# Mutating an antibody Fv against a VbhA domain protein

The target was an antitoxin VbhA domain-containing protein from Cyanophyceae.

Target sequence: MGSIGEIVRHAMYSNHLSAEAEHQLRKLLRGGCTLDDTRAFTQLQAAIVDGWVTQESRERWLQQTQREMVMLR

Starting Fv, numbered sequentially along each chain: VH: EVQLVESGGGLVQPGGSLRLSCAASGFFLSLYNIHWVRQAPGKGLEWVAEFNPFDGDKYYADSVKGRFTISADTSKNTAYLQMNSLRAEDTAVYYCARPSLGGFLILGSLSLAYWGQGTLVTVSS VL: DIQMTQSPSSLSASVGDRVTITCRASQSILEFLAWYQQKPGKAPKLLIYSASSRASGVPSRFSGSRSGTDFTLTISSLQPEDFATYYCQQGFLTIITFGQGTKVEIK

Predicted starting complex, target first:
């Protein structure tokens, strides 16, 4: 079980991916990954798309984008 | 309306330096990754660099690593590409580009939906 | 180091022809492949993202598909405005790689 697998398992269990954990995932994925890592990443991404796992960075982005739209008016 | 406008291209000698600008409007630069992509005359597209504003991470193609620096000034809503130790093979039109979504690496949607018009850099003696 | 092998490098076609262009990734990139159209003197324009989703305003004659690491752009009935160069691009990670391009020329 690699570090990518551990981050994914924790996010799936807690239904939440923190910005810090997301940053770690990006660094690990760039360092290369196994087939098992790719499968774990795919499961997490599907869970985020389906709404089972919330993503801190996406939530911040949505709030900031709405604020920017108001300020650009 | 989202716009990206590159500037700062021109003629420069080998070994010289140039700074490109990418002025953004219609969105806040602090919320999106910004990319530089170049195209040598008659050639294909080559990704050059990326800036992630959320964690400050910067990534470079091997061909420019150590010579180019990507940066941004959020107060001016402008990204930059500092190009040092320029070579003839750096001659290209340089585009800045933005994905449709903010820097969600794990979502994997790094398709570049918005592009500037490009600015030409010519490195020649 | 994900390489994108695009083929053919060029093709000649007539208006109304069905055109297919392929890209092969050197490793799995899931569905994170985009297709771009570029006309001379212009910036690239996004056509397809996530292997098969059309970008806003892109005509339905453009379609994309994936089979494993093989990706295909299809133009079902070529129009005069479709003569251009097409690029695939992998976007699995933030390190982006483009295919070499396919020039579609008038016959």
């Amino acid at each position: 079980m690699g570090s990518i697998g551990e981050i994914v398992r924790h996010a799936m269990y807690s239904n939440h991916l923190s910005a810090e954990a997301e940053h770690q995932l990006r660094k690990l994925l760039r360092g290369g990954c196994t087939l098992d890592d790719t499968r774990a990443f795919t499961q997490l991404q599907a869970a985020i798309v389906d709404g089972w796992v919330t993503q801190e960075s996406r939530e911040r982005w949505l709030q900031q984008t709405q604020r920017e739209m108001v300020m650009l008016r | 309306e989202v716009q990206l406008v590159e500037s700062g291209g021109g003629l420069v000698q080998p070994g010289g330096s140039l700074r490109l600008s990418c002025a953004a409007s219609g969105f806040f630069l602090s919320l999106y990754n910004i990319h530089w992509v170049r195209q040598a005359p008659g050639k294909g597209l080559e990704w050059v660099a990326e800036f992630n504003p959320f964690d400050g991470d910067k990534y470079y193609a091997d061909s420019v690593k150590g010579r180019f620096t990507i940066s941004a000034d959020t107060s001016k809503n402008t990204a930059y590409l500092q190009m040092n130790s320029l070579r003839a093979e750096d001659t290209a039109v340089y585009y800045c580009a933005r994905p449709s979504l903010g820097g969600f690496l794990i979502l994997g949607s790094l398709s570049l939906a918005y592009w500037g018009q490009g600015t030409l850099v010519t490195v020649s003696s | 180091d994900i390489q994108m092998t695009q083929s053919p490098s060029s093709l000649s076609a007539s208006v109304g022809d069905r055109v297919t262009i392929t890209c092969r990734a050197s490793q799995s990139i899931l569905e994170f492949l985009a297709w771009y159209q570029q006309k001379p003197g212009k910036a690239p324009k996004l056509l397809i993202y996530s292997a098969s989703s059309r970008a806003s305003g892109v005509p339905s004659r453009f379609s994309g598909s994936r089979s494993g690491t093989d990706f295909t752009l299809t133009i079902s009935s070529l129009q005069p405005e479709d003569f251009a160069t097409y690029y695939c691009q992998q976007g699995f990670l933030t390190i982006i790689t483009f295919g070499q391009g396919t020039k579609v020329e008038i016959k």

All structures and binding effects described here were computed, and none was measured.

## Round 1

Heavy Phe54→Leu + heavy Tyr59→Trp + light Phe32→Tyr increased predicted affinity and was carried forward. Light Phe32 had rested against target Phe41 and Gln45, whereas tyrosine, with its added hydroxyl, hydrogen-bonded to that glutamine. Heavy Trp59 kept the packing on target Arg30, while heavy Leu54 gave up target Trp61 and only grazed Ser57. Heavy Glu50 also gained a salt bridge to target Arg30. No single mutation could be credited.

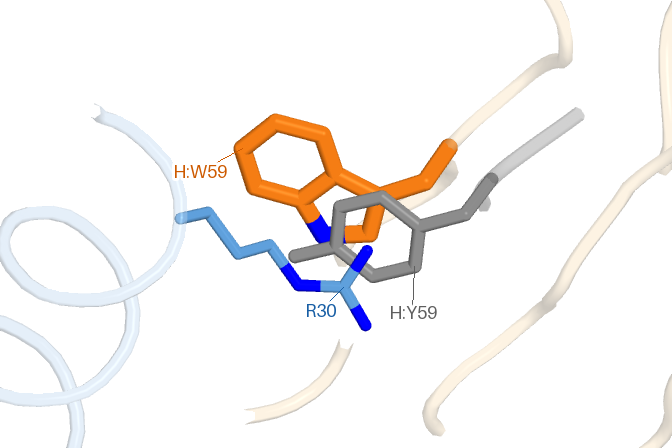
Heavy Tyr59→Trp beside target Arg30, with the old side chain gray, the new one orange and the target blue. In every panel, a dashed line is a polar contact in that particular model; the text goes by what most predictions agree on, which may be fewer bonds.

## Round 2

Heavy Phe104→Tyr + heavy Leu107→Thr + light Phe92→Trp left predicted affinity about level with the best design so far and was not kept. Heavy Tyr104 reached target Glu22 but lost the phenylalanine's packing on Gln55, Arg58 and Trp61. Heavy Thr107 added target Ile48 and Val49, and light Trp92 exchanged target Thr38 for Phe41. Salt bridges to target Arg26 and Arg30 disappeared, so gains and losses may have cancelled.

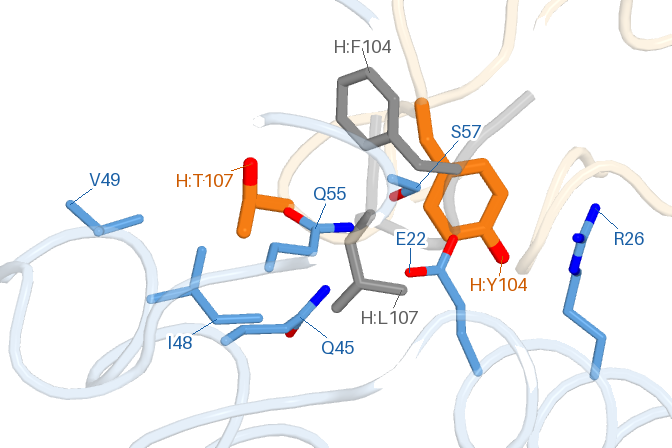
Heavy Phe104→Tyr + heavy Leu107→Thr with target Glu22, Gln45, Ile48, Val49 and Ser57.

## Round 3

Heavy Gly26→Arg + heavy Leu31→Glu was predicted to weaken binding and was dropped. Heavy Gly26 had made no consistent contact, but heavy Leu31 had packed against target Trp61 and Gln64, its backbone hydrogen-bonding to the tryptophan. A carboxylate may suit that surface poorly, although the mutant could not be placed reliably enough to tell.

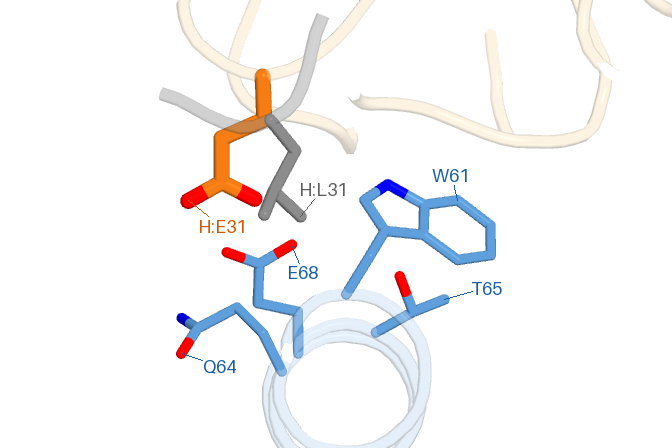
Heavy Leu31→Glu with target Trp61, Gln64, Thr65 and Glu68.

## Round 4

Heavy Asp55→Glu + heavy Gly102→Pro + light Thr94→Gly was predicted to stabilize the complex, giving a new best design so far. Heavy Asp55 had engaged target His23 and Arg26; the longer glutamate formed a salt bridge with target Arg60 instead, while heavy Glu50 paired with target Arg26. Heavy Pro102 lay against target Trp61, which glycine had only brushed, and may also have stiffened the loop. Light Gly94 lost the threonine's side-chain hydrogen bond to target Arg30, but had backbone bonds to both Arg26 and Arg30.

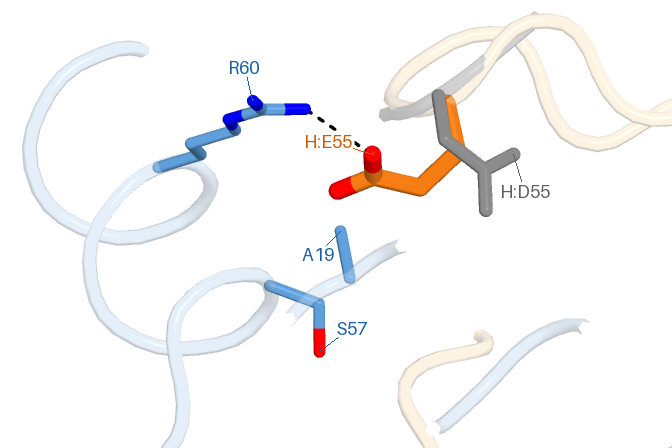
Heavy Asp55→Glu with target Ala19, Ser57 and Arg60, the old binder overlaid on the new pose.

## Round 5

With heavy Phe28→Tyr + heavy Leu31→Ala + light Phe92→Ile, predicted affinity decreased sharply, and the set was discarded. Heavy Phe28 had covered target Glu68 and Leu72, heavy Leu31 had met target Trp61, Gln64 and Thr65, and light Phe92 had touched target Phe41. No dependable structure emerged, so lost packing from the smaller side chains remained only a plausible explanation.

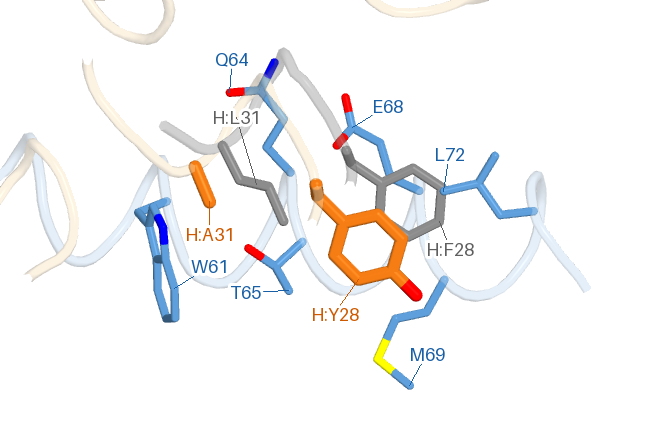
Heavy Leu31→Ala + heavy Phe28→Tyr with target Trp61, Gln64, Thr65, Glu68 and Leu72.

## Round 6

The light Tyr32→Gln + light Phe92→Arg variant was expected to be a much weaker binder and was set aside. The tyrosine had hydrogen-bonded to target Gln45, and the phenylalanine had packed against target Phe41. Flexible polar side chains may be poor substitutes for rings here, but the mutant's position was too uncertain to show new contacts.

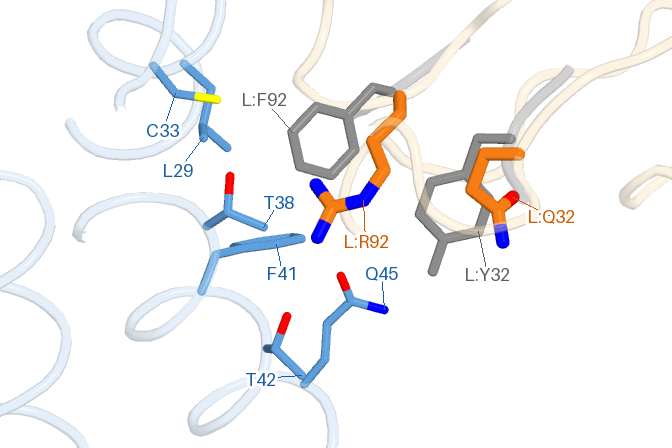
Light Phe92→Arg + light Tyr32→Gln with target Cys33, Thr38, Phe41 and Gln45.

## Round 7

Heavy Asp57→Glu + heavy Ile106→Leu was predicted to strengthen binding, and both mutations were kept. Heavy Glu57 preserved the hydrogen bond and packing with target His23. Heavy Ile106 had touched target Gln45 and Ile48, whereas leucine settled against Phe41, Leu44 and Ile48. Leucine branches farther from the backbone, which may have fitted this hydrophobic patch better, though it was not tested alone.

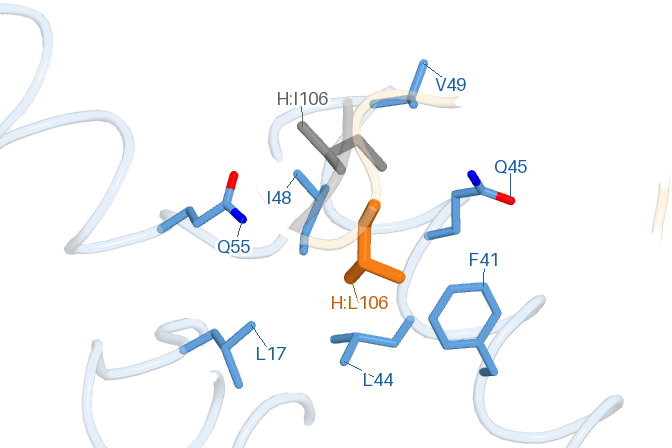
Heavy Ile106→Leu with target Phe41, Leu44, Gln45 and Ile48.

## Round 8

Heavy Leu101→Pro + light Phe92→Leu decreased predicted affinity and was not adopted. Heavy position 101 had no lasting target contact with either residue. Light Phe92 had by now rested on target Cys33, and its replacement met target Phe41 instead. These contacts did not clearly explain the decline.

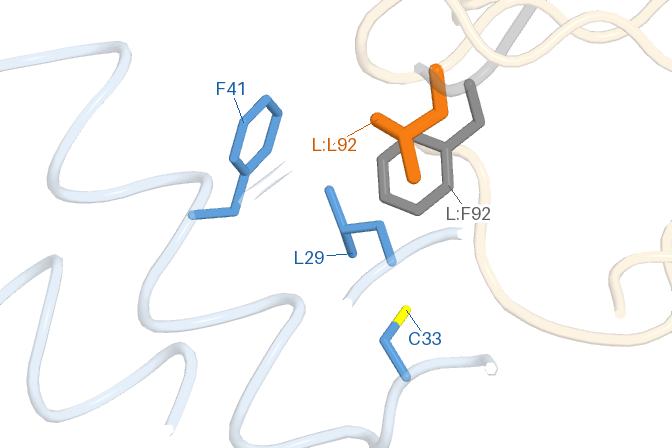
Light Phe92→Leu with target Leu29, Cys33 and Phe41.

## Round 9

Heavy Asn33→Ser + heavy Gly108→Pro was predicted to destabilize the complex greatly and was dropped. Neither position steadily touched the target before or after. Elsewhere, heavy Glu55 gained target Ala19, but heavy Ser30 lost target Gln64, and heavy Leu54 lost target Arg60 and Gln64. The effect was probably indirect, perhaps through altered loop shape.

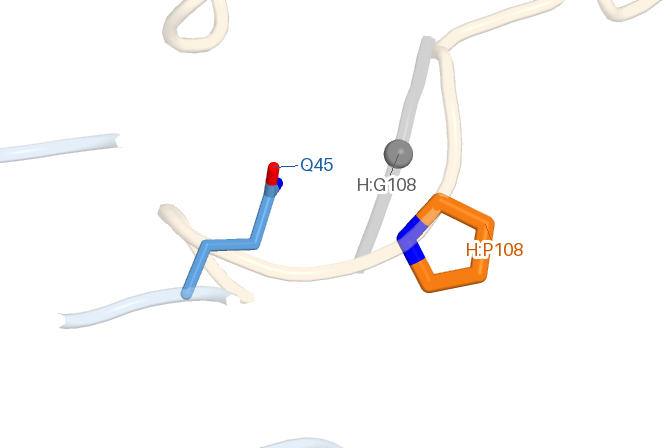
Heavy Gly108→Pro with target Gln45.

## Round 10

Heavy Trp59→Tyr + heavy Gly108→Tyr + light Gln27→Phe gave a design expected to be a weaker binder, so the best design so far stood. The broad ring of heavy Trp59 had spanned target His23, Arg26, Lys27 and Arg30. Tyrosine added a hydrogen bond to the histidine but no longer covered target Arg26 or Lys27. That loss may have outweighed light Phe27's closer packing on target Gly32 and Cys33. Heavy Tyr108 found no steady partner.

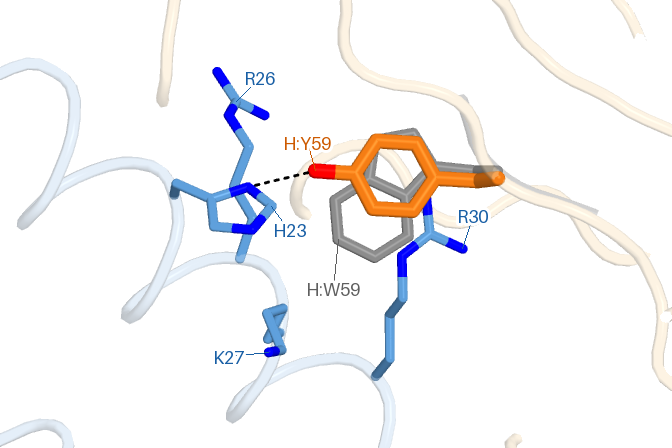
Heavy Trp59→Tyr with target His23, Arg26, Lys27 and Arg30.

## Round 11

After heavy Leu54→Phe + light Gly94→Ile, predicted affinity decreased steeply, and neither mutation was kept. Heavy Leu54 had come to lie against target Arg60, Trp61 and Gln64, but phenylalanine reached only the tryptophan. Light Ile94 packed against target Arg26 and Arg30, where glycine had by then made little contact, yet other light residues lost target Cys33 and Thr38. The extra bulk may have displaced its neighbors.

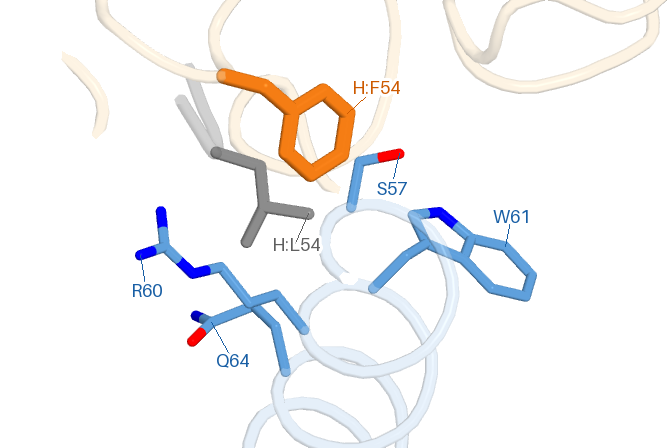
Heavy Leu54→Phe with target Ser57, Arg60, Trp61 and Gln64.

## Round 12

Heavy Leu105→Phe + heavy Gly108→Arg increased predicted affinity and became part of the best design so far. Neither position had been in steady contact just beforehand. Heavy Phe105 gained a backbone hydrogen bond to target Arg26, possibly through a shift in the loop. Heavy Arg108 sat near that same arginine, a normally repulsive arrangement, so the contacts explained the gain only in part.

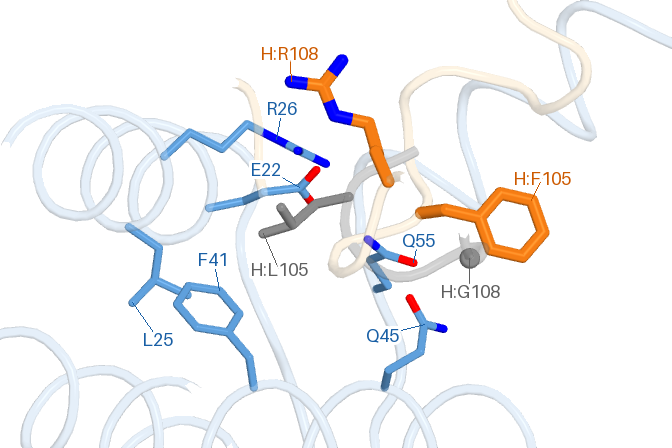
Heavy Leu105→Phe + heavy Gly108→Arg with target Glu22, Leu25, Arg26 and Phe41.

## Round 13

Heavy Leu31→Trp + heavy Leu101→Pro + heavy Leu110→Asn was predicted to weaken binding severely and was discarded. Of these leucines, only heavy Leu31 had consistently met the target, at Trp61, Gln64 and Thr65. Tryptophan might have crowded that site, or the other mutations might have disturbed the third heavy loop. Without a trustworthy model of the complex, the cause stayed open.

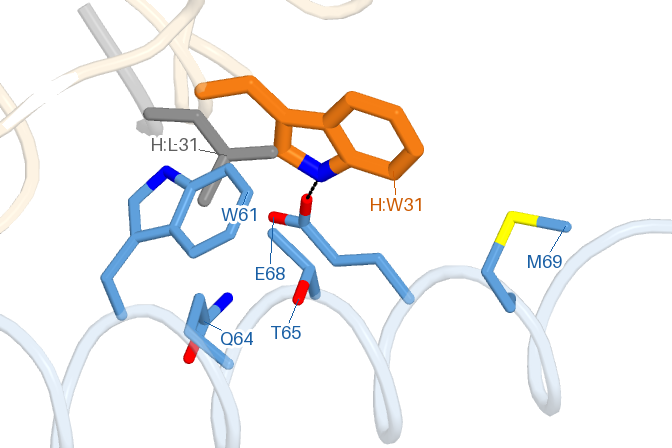
Heavy Leu31→Trp with target Trp61, Gln64, Thr65 and Glu68.

## Round 14

Heavy Pro102→Ile + heavy Phe104→Tyr + heavy Leu106→Pro was predicted to destabilize the complex markedly and was left behind. Heavy Ile102 and Tyr104 made no steady contact, although both predecessors had packed against target Trp61. Heavy Pro106 retained target Ile48 but lost Leu17, Glu22, Phe41 and Leu44. Backbone hydrogen bonds from heavy positions 103 to 105 to target Arg26 also vanished, suggesting a rearranged loop.

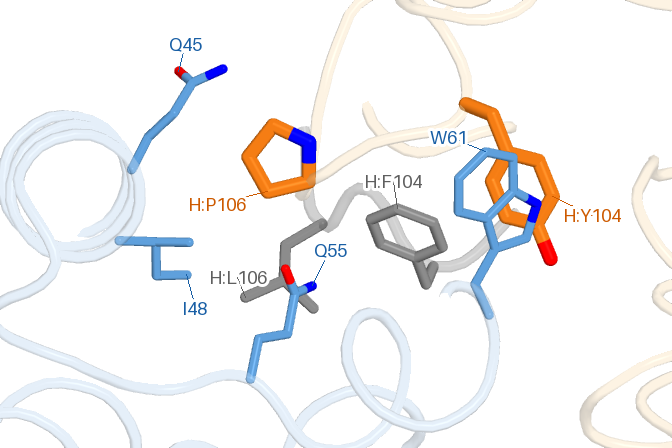
Heavy Leu106→Pro + heavy Phe104→Tyr with target Gln45, Ile48, Gln55 and Trp61, the old binder overlaid on the new pose.

## Round 15

The heavy Leu31→Asn + light Gln27→Phe + light Leu93→Tyr variant was expected to be a far weaker binder and was not retained. Heavy Asn31 kept target Trp61 and hydrogen-bonded to Thr65 and Glu68, but lost the leucine's packing on Gln64 and Thr65. Light Tyr93 held target Phe41 while losing Leu29, and light position 27 still only skimmed target Cys33. New hydrogen bonds, which compete with water, apparently did not repay the lost packing.

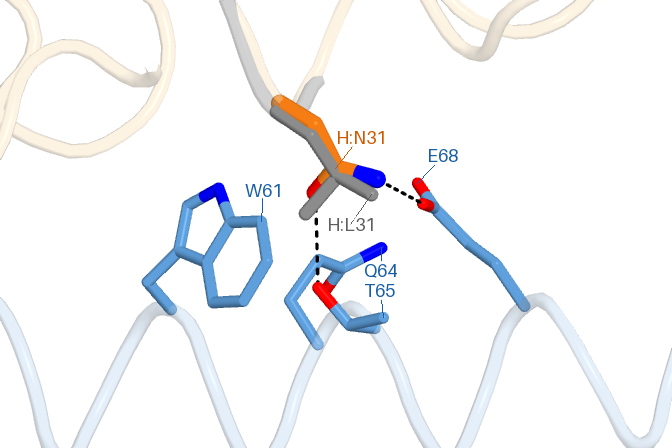
Heavy Leu31→Asn with target Trp61, Gln64, Thr65 and Glu68.

## The final design and what the target wants

The best design overall came from round 12 and combined the mutations of rounds 1, 4, 7 and 12. It was expected to be a far stronger binder than the starting Fv, with moderate confidence in its modelled interface.

Final Fv: VH: EVQLVESGGGLVQPGGSLRLSCAASGFFLSLYNIHWVRQAPGKGLEWVAEFNPLEGEKWYADSVKGRFTISADTSKNTAYLQMNSLRAEDTAVYYCARPSLPGFFLLRSLSLAYWGQGTLVTVSS VL: DIQMTQSPSSLSASVGDRVTITCRASQSILEYLAWYQQKPGKAPKLLIYSASSRASGVPSRFSGSRSGTDFTLTISSLQPEDFATYYCQQGFLGIITFGQGTKVEIK

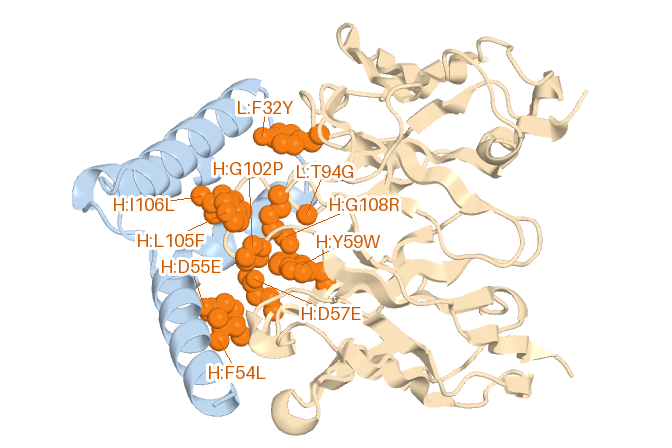
The whole final complex, with the target pale blue, the binder pale orange and side chains that differ from the start as orange spheres.

The predictions favored nonpolar packing around target Trp61, supplied by heavy Leu31, Leu54, Pro102 and Phe104. They also favored leucines around target Phe41, at heavy 106 and light 93, with an aromatic residue at light 92. Along the target's basic stretch from His23 to Arg30, the preferred design placed a broad tryptophan at heavy 59 and offered backbone hydrogen bonds from heavy 103 to 105. Glutamates at heavy 55 and 57 paired with target Arg60 and His23, respectively.

The predictions disfavored every set that replaced heavy Leu31, removed the ring at light 92, or put proline at heavy 101, 106 or 108, as well as added bulk at heavy 54 and light 94 together. Because mutations always came in groups, these preferences for individual positions remain inferences.